Scientist: The target is a regulatory helix-turn-helix LysR family protein from Alphaproteobacteria: MRDINIKAIEYFESVARLGSVTKSAEELGVSPSAVSQQIRHLETQFGVKLFRREKRRLTLTQDGEILFQTAAQAFGALRNVRSAITRQRDLRNLIIRVSPSFGVRWLGPRIAGFLADNAEWNIRIDARAGKTVA

The starting minibinder is: SKLPENIPVNFKSDEMKEDFNKALNTPIDIVEYYVENGLSKKDLRKEWLKQARKLSIKFYKKHGDLISAIQQYAFFEKLLSYLVPD

In silico complex, binder last:
């Protein structure tokens, strides 16, 4: 059994969503001919047309609509997950403000231990008052 | 492969993160007081956990997110084990 060609389906989803091979090529970082080639490959693999030409418009066939429903949902979800992951890493930077002596002598070594085991977090220890050096 | 063993804390807004960060300073101030005055580790652990519960309830009341409030408590509990190990 052969796996579905995910790359070709990604290119198809982009073209169907944007309505333009040129815009899809820009989004995907490839040439317009590479996009068209992957679409043709996908259509050959499935034995169906996924797009039709109506005058100057590129529209989905019924089979294209079936594929697009699933592909749009899947690739949309993946785009959203990457954004969510990146945002959480940015938000996991915490600041604690304490007296300089407590921060350096007591808290710092213990926070370092925590961060060694919980690397997705970053905790900075800043001076609470009158501190001129971080 | 396995997921990280940490209890994740997911912030749904900048306000939620700011409240979490601000809440962390309350028990840290208590730790500073106990350490500076030579007070017992047992009493410090007890007071930390008391404050962590109060802060978790406050966080839930403000943001309406039970999972995030439980995650905040779990984060504070885990941090305590590094600050004041048994």
């Amino acid at each position: 059994m052969r796996d579905i060609n995910i790359k070709a389906i990604e290119y198809f989803e982009s073209v169907a969503r944007l309505g333009s091979v040129t815009k899809s090529a820009e989004e995907l970082g490839v040439s317009p001919s590479a996009v068209s080639q992957q679409i043709r490959h996908l259509e050959t693999q499935f034995g169906v047309k996924l797009f039709r030409r109506e005058k100057r418009r590129l529209t989905l066939t019924q089979d294209g609509e079936i594929l697009f429903q699933t592909a749009a949902q899947a690739f949309g979800a993946l785009r959203n997950v990457r954004s969510a992951i990146t945002r959480q890493r940015d938000l996991r930077n915490l600041i604690i403000r304490v007296s300089p002596s407590f921060g350096v002598r007591w808290l710092g070594p213990r926070i370092a231990g925590f961060l060694a085991d919980n690397a997705e977090w970053n905790i900075r220890i800043d001076a609470r008052a009158g501190k001129t050096v971080a | 492969s396995k997921l990280p063993e940490n209890i994740p804390v997911n912030f749904k807004s900048d306000e939620m993160k700011e409240d979490f960060n601000k809440a962390l300073n309350t028990p840290i101030d208590i730790v500073e007081y106990y350490v500076e005055n030579g007070l017992s580790k047992k009493d410090l652990r007890k007071e930390w956990l008391k404050q962590a519960r109060k802060l978790s309830i406050k966080f839930y009341k403000k943001h309406g997110d039970l999972i995030s409030a439980i995650q905040q408590y779990a984060f504070f509990e885990k941090l305590l084990s590094y600050l004041v190990p048994d």

All structures and binding outcomes here are computational estimates, and none has been measured.

Scientist: The binder's loop residue E5 has no lasting contact with the target. How should E5->K rank against the starting design?

Colleague: About level in the predictions. The lysine only grazes target N118, so reversing this charge probably matters little. The starting design remains the incumbent.

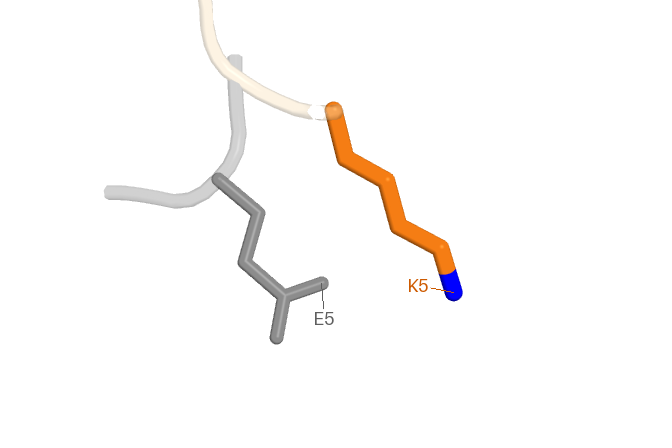
Close-up of E5->K with the old binder laid onto the new pose, old side chain gray and new orange; target residues, blue in these views, are too distant to be drawn. Here and below, any dashes link polar atoms that lie close in one sampled model; only those that persist from model to model count as bonds in the text.

Scientist: V35 in helix 1 rests against target F102 and W106. L83 in helix 3 also meets that tryptophan, and its backbone hydrogen-bonds to target R110. Does V35->S/L83->H hurt binding?

Colleague: Yes, predicted binding suffers badly, and no reliable complex emerges. Two polar replacements probably spoil the nonpolar cover over the target's aromatic rings, though their effects can't be separated.

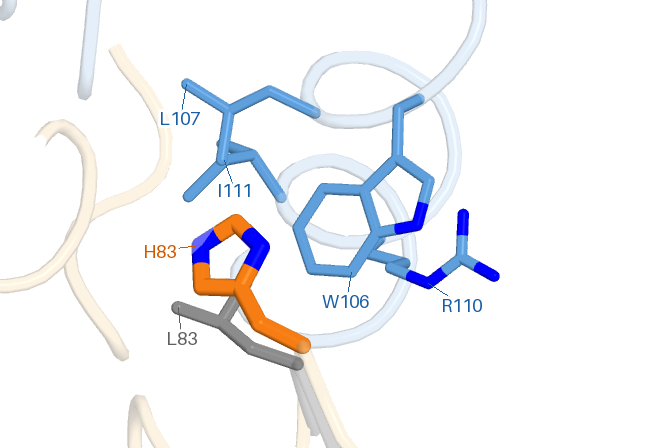
L83->H laid onto the earlier pose, with target W106, L107, R110 and I111.

Scientist: E32 in helix 1 hydrogen-bonds to the backbone and side chain of target S99, touches F102 and pairs with R128. F75 in helix 3 meets target L94, F114 and W121. Which way would E32->R/F75->M move binding?

Colleague: Sharply downward, by prediction, with the binder's placement left uncertain. Arginine cannot accept hydrogen bonds as glutamate does and may repel target R128, while methionine gives up a ring among aromatic neighbors. Either could be responsible.

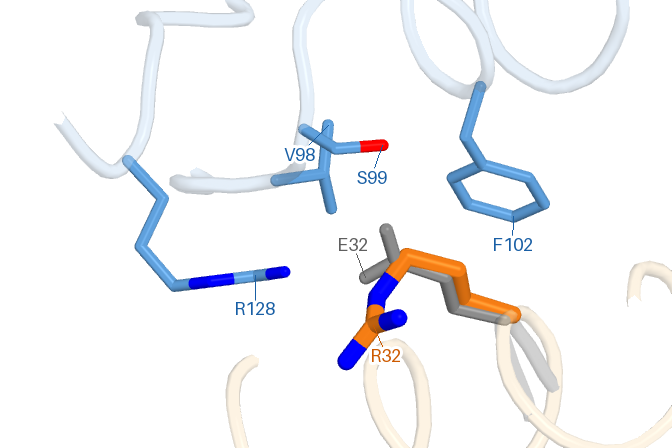
E32->R laid onto the earlier pose, with target V98, S99, F102 and R128.

Scientist: In the opening loop, P4 has no stable partner, P8 brushes target R92 and N10 hydrogen-bonds to it. N21 in helix 1 touches target L94 and bonds to the I95 backbone. Suppose we introduce P4->D/P8->D/N10->E/N21->Q?

Colleague: Binding would probably weaken. D8 forms a salt bridge with target R92, and Q21 keeps its contacts while adding packing against target I95. But N10's hydrogen bond goes, as do V9's backbone bond to target R92 and E32's salt bridge. The new ion pair apparently cannot offset the rest.

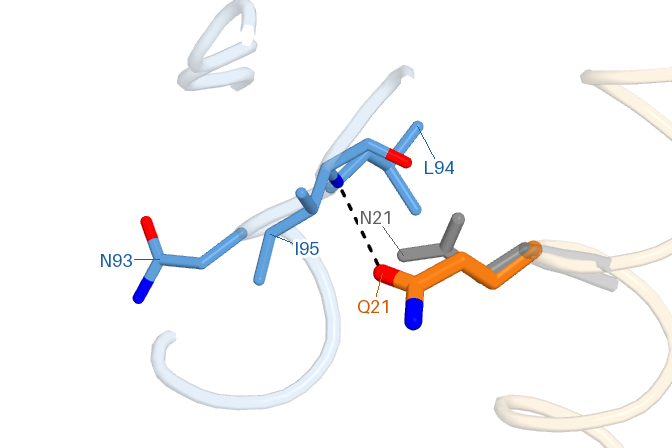
N21->Q beside target N93, L94 and I95.

Scientist: Is N21->Q alone tolerated, at that same contact with target L94 and I95?

Colleague: No, predicted affinity falls. Glutamine keeps the backbone bond and adds packing against target I95, but N25 loses its bond to the target's R97 backbone, and E32 loses its salt bridge. The extra methylene may nudge helix 1 out of register with the target strand.

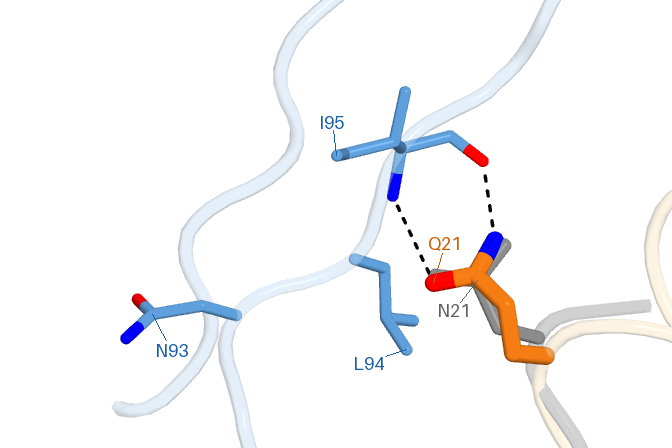
The single substitution N21->Q with target N93, L94 and I95.

Scientist: V31 in helix 1 lies against target F102 and W106. Where should V31->A rank?

Colleague: Above the incumbent in the predictions, so it takes over. Alanine keeps only target W106, and N25's bond to target R97 goes. However, L83 now reaches target L107 and R110, and V84 reaches target W106. A smaller side chain may let the end of helix 3 settle closer.

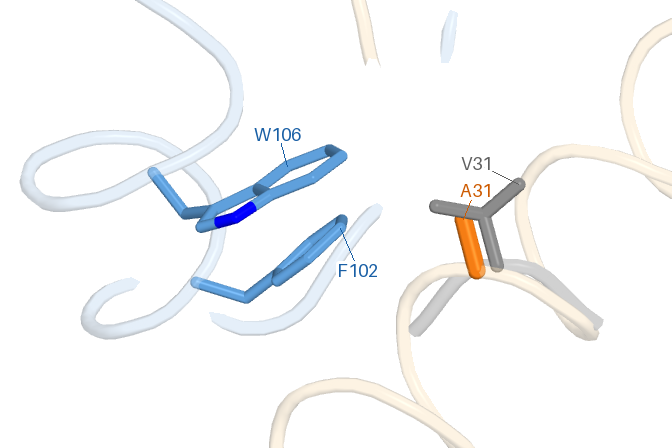
V31->A next to target F102 and W106.

Scientist: E32 still holds target S99 and F102, and now pairs with target K131. Q72 in helix 3 has no regular partner. Would E32->Q/Q72->M harm binding?

Colleague: Yes, it is predicted to suffer. Q32 retains target F102 and the S99 side chain, but loses the backbone bond and salt bridge. M72 finds no partner. The missing carboxylate is the likelier cause, though it isn't isolated.

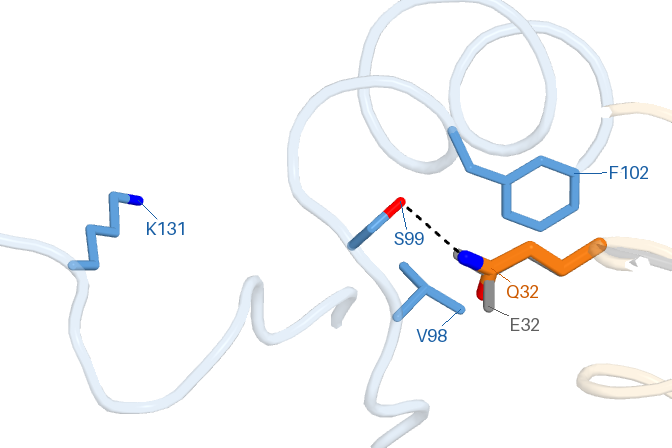
E32->Q with target V98, S99, F102 and K131.

Scientist: L83 now touches target W106, L107 and R110. In what direction would L83->V move binding?

Colleague: Downward, in the model. Valine keeps target W106 and the backbone bond to R110, but no longer nestles against L107 or R110. Binder A31 and V84 also lose the tryptophan, despite gains along the target strand. Valine, shorter and branched near the backbone, probably lacks leucine's reach.

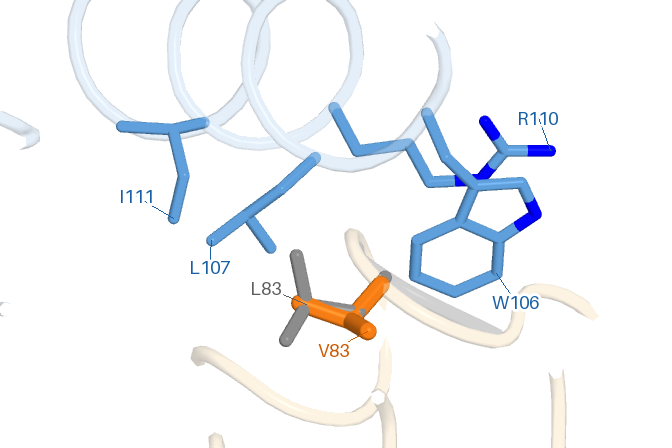
L83->V among target W106, L107, R110 and I111.

Scientist: L24 in helix 1 sits against target I96, and V35 against target F102 and W106. What would happen with L24->S/V35->M?

Colleague: Binding would probably weaken greatly, and the prediction gives no dependable arrangement. Serine removes a hydrophobic contact, while methionine may crowd the rings. I can't divide the blame.

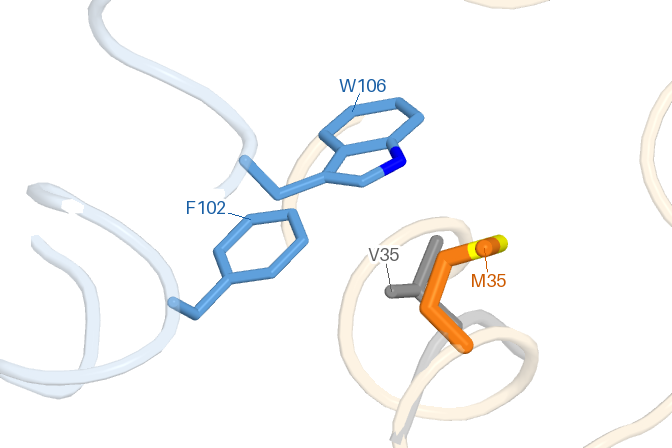
V35->M laid onto the earlier pose, with target F102 and W106.

Scientist: Loop residue N6 skims target N118 and E120, and K78 in helix 3 hydrogen-bonds to target N118. E32 holds target S99, F102 and K131, and F75 meets target L94, F114 and W121. Is N6->H/E32->M/F75->V/K78->T tolerated?

Colleague: No, predicted affinity drops steeply, again without a trustworthy complex. Removing a carboxylate, an aromatic ring and a long hydrogen-bond donor together plausibly undermines both contacting helices.

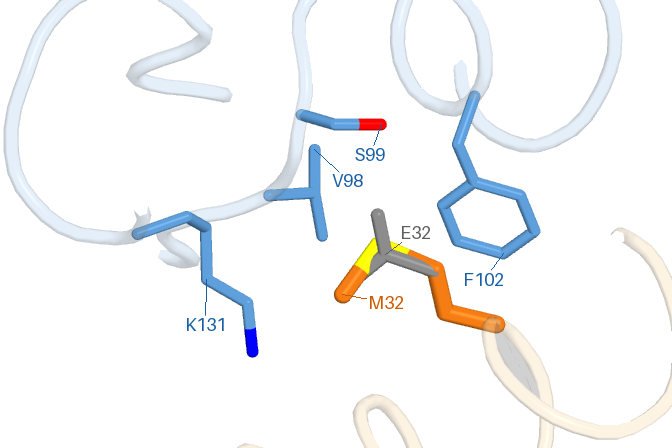
E32->M laid onto the earlier pose, with target V98, S99, F102 and K131.

Scientist: Loop residue V9 touches target W121 and bonds through its backbone to R92. K17 in helix 1 touches target L91 and bonds to the N93 backbone. E5 and helix 3's I67 have no firm partners. How should E5->K/V9->I/K17->F/I67->K rank?

Colleague: Higher in predicted binding, making it the new incumbent. F17 lies across target R92, N93 and L94, and I9 keeps target W121, while neither new lysine engages. D14 pairs with target R92, L24 gains target L94, and N25 bonds to the target's I95 backbone, although several loop contacts disappear. The ring's broad surface may help, but no trial isolates it.

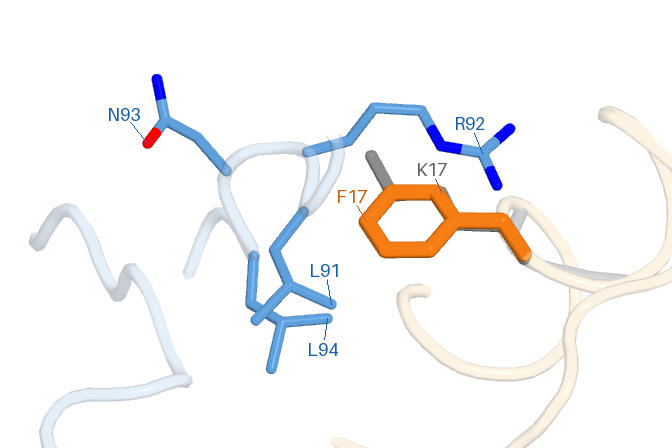
K17->F beside target L91, R92, N93 and L94.

Scientist: R45 in helix 2 makes no sustained target contact. Does R45->K hurt binding?

Colleague: No, it is predicted to be essentially neutral, and the incumbent stays. Lysine keeps the charge and is just as uninvolved. F75 picks up target L94 without evident benefit.

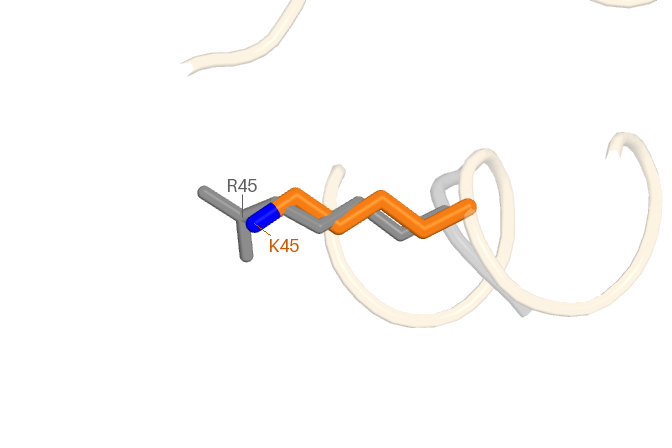
R45->K, with no target residue near enough to draw.

Scientist: E32 bonds to target S99 and touches V98 and F102. V35 meets target F102 and W106, neighboring E36 grazes target S99 and F102, and K78 bonds to target N118. Which way would E32->R/V35->A/E36->M/K78->R take binding?

Colleague: Far downward, by prediction, and the binder shifts. R32 keeps only target F102, and A35 only target W106. M36 leans on target F102, and R78 adds target F114 while holding N118, but contacts along the target strand loosen. Losing the bonds to target S99 is a plausible contributor.

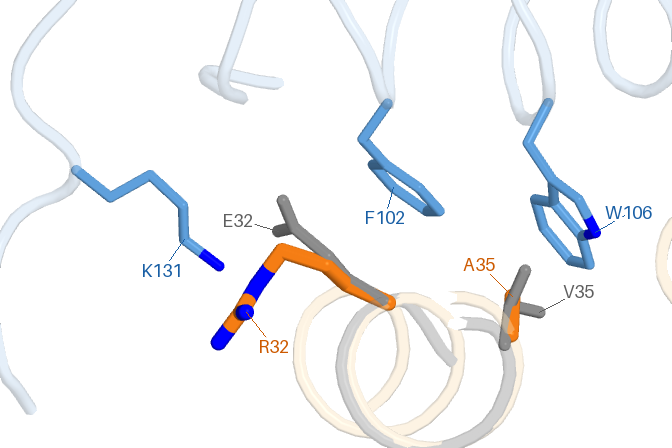
E32->R and V35->A, with the old binder laid onto the new pose, near target F102, W106 and K131.

Scientist: S68 in helix 3 has no consistent target contact. Suppose we introduce S68->L?

Colleague: Binding would probably weaken. Leucine finds no partner either. L79 and L83 gain target I111, while L24, I28 and E32 lose target L94, L107 and V98, respectively. The added bulk may alter how the binder's helices sit together.

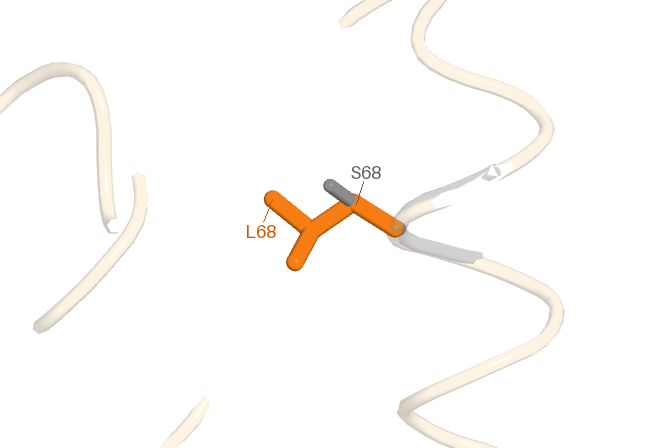
S68->L with the old binder laid onto the new pose and no target residue close enough to draw.

Scientist: T26 and P27 in helix 1 also lack regular target contacts. Is T26->I/P27->L tolerated?

Colleague: Yes, predicted affinity even improves, and this becomes the incumbent. The contacts don't explain it: neither new residue engages, L83 loses target L107, and V84 loses target W106. Proline cannot donate a helical hydrogen bond, so replacing it may steady helix 1, though the two substitutions aren't separated.

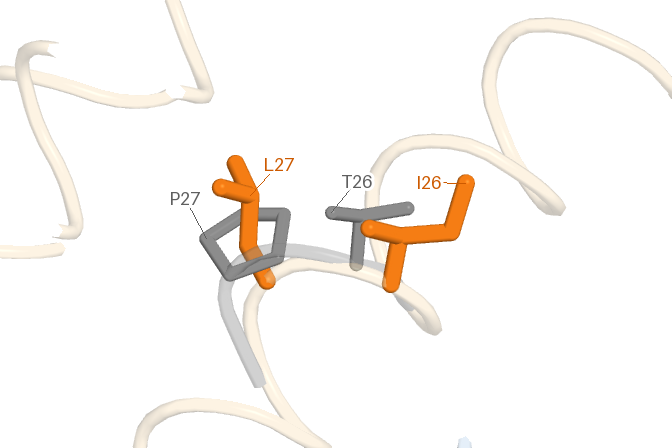
T26->I and P27->L, with no target residue within drawing range.

Scientist: L24 now meets target L94 and I96. L83 touches target W106 and R110, with its backbone bond to the arginine. Where should L24->M/L83->I rank?

Colleague: Below the incumbent in the predictions. M24 additionally reaches target I123, and some loop contacts return. I83 keeps the backbone bond but stops packing against target R110, as valine did. That suggests branching near the backbone fits poorly here, though methionine may contribute.

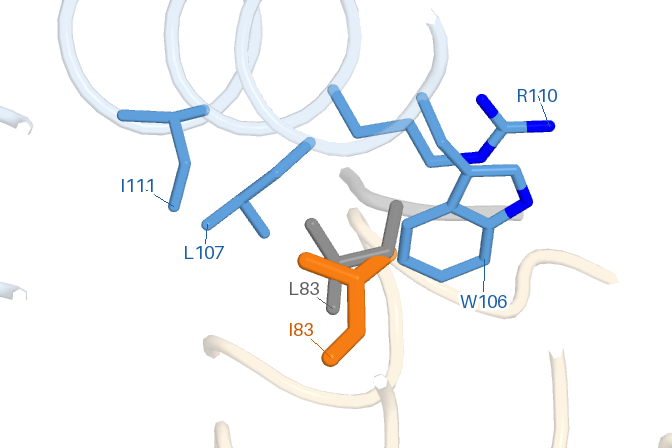
L83->I with target W106, L107, R110 and I111.

Scientist: Which design is best overall?

Colleague: The one carrying E5->K/V9->I/K17->F/T26->I/P27->L/V31->A/I67->K. It has a confidently modelled interface and is predicted to bind far better than the start.

Its sequence is: SKLPKNIPINFKSDEMFEDFNKALNILIDIAEYYVENGLSKKDLRKEWLKQARKLSIKFYKKHGDLKSAIQQYAFFEKLLSYLVPD

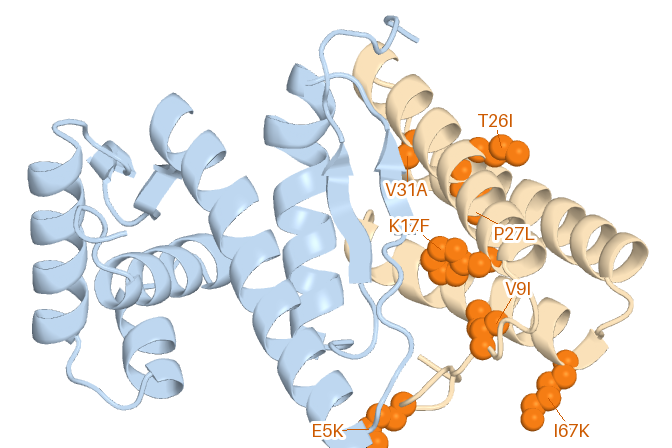
The final complex, target pale blue and binder pale orange, with side chains that differ from the start as orange spheres.

Scientist: So what does this target want from a binder?

Colleague: The predictions favor hydrophobic packing held in place by well-positioned hydrogen bonds. Along the target's R92 to R97 stretch, binder F17, F20 and L24 supply nonpolar surface, the short amides N21 and N25 bond to the backbone, and D14 pairs with the arginine. Binder I28 meets target I96 and L107. Around target S99, F102 and W106, the favored combination is glutamate at binder position 32, a small alanine at 31, valine at 35 and leucine at 83.

Target F114 and W121 are covered by the binder's nonpolar I9, F11, F20, F75, L79 and Y82, while binder K78 and Y82 hydrogen-bond to target N118 and D117. Helix 1 may also benefit from having no proline at 27.

The predictions argue against lengthening N21, shortening L83 or putting leucine at 68. Every variant replacing E32, V35, L24 or F75 also fares worse, although always alongside other substitutions, so those warnings are less certain.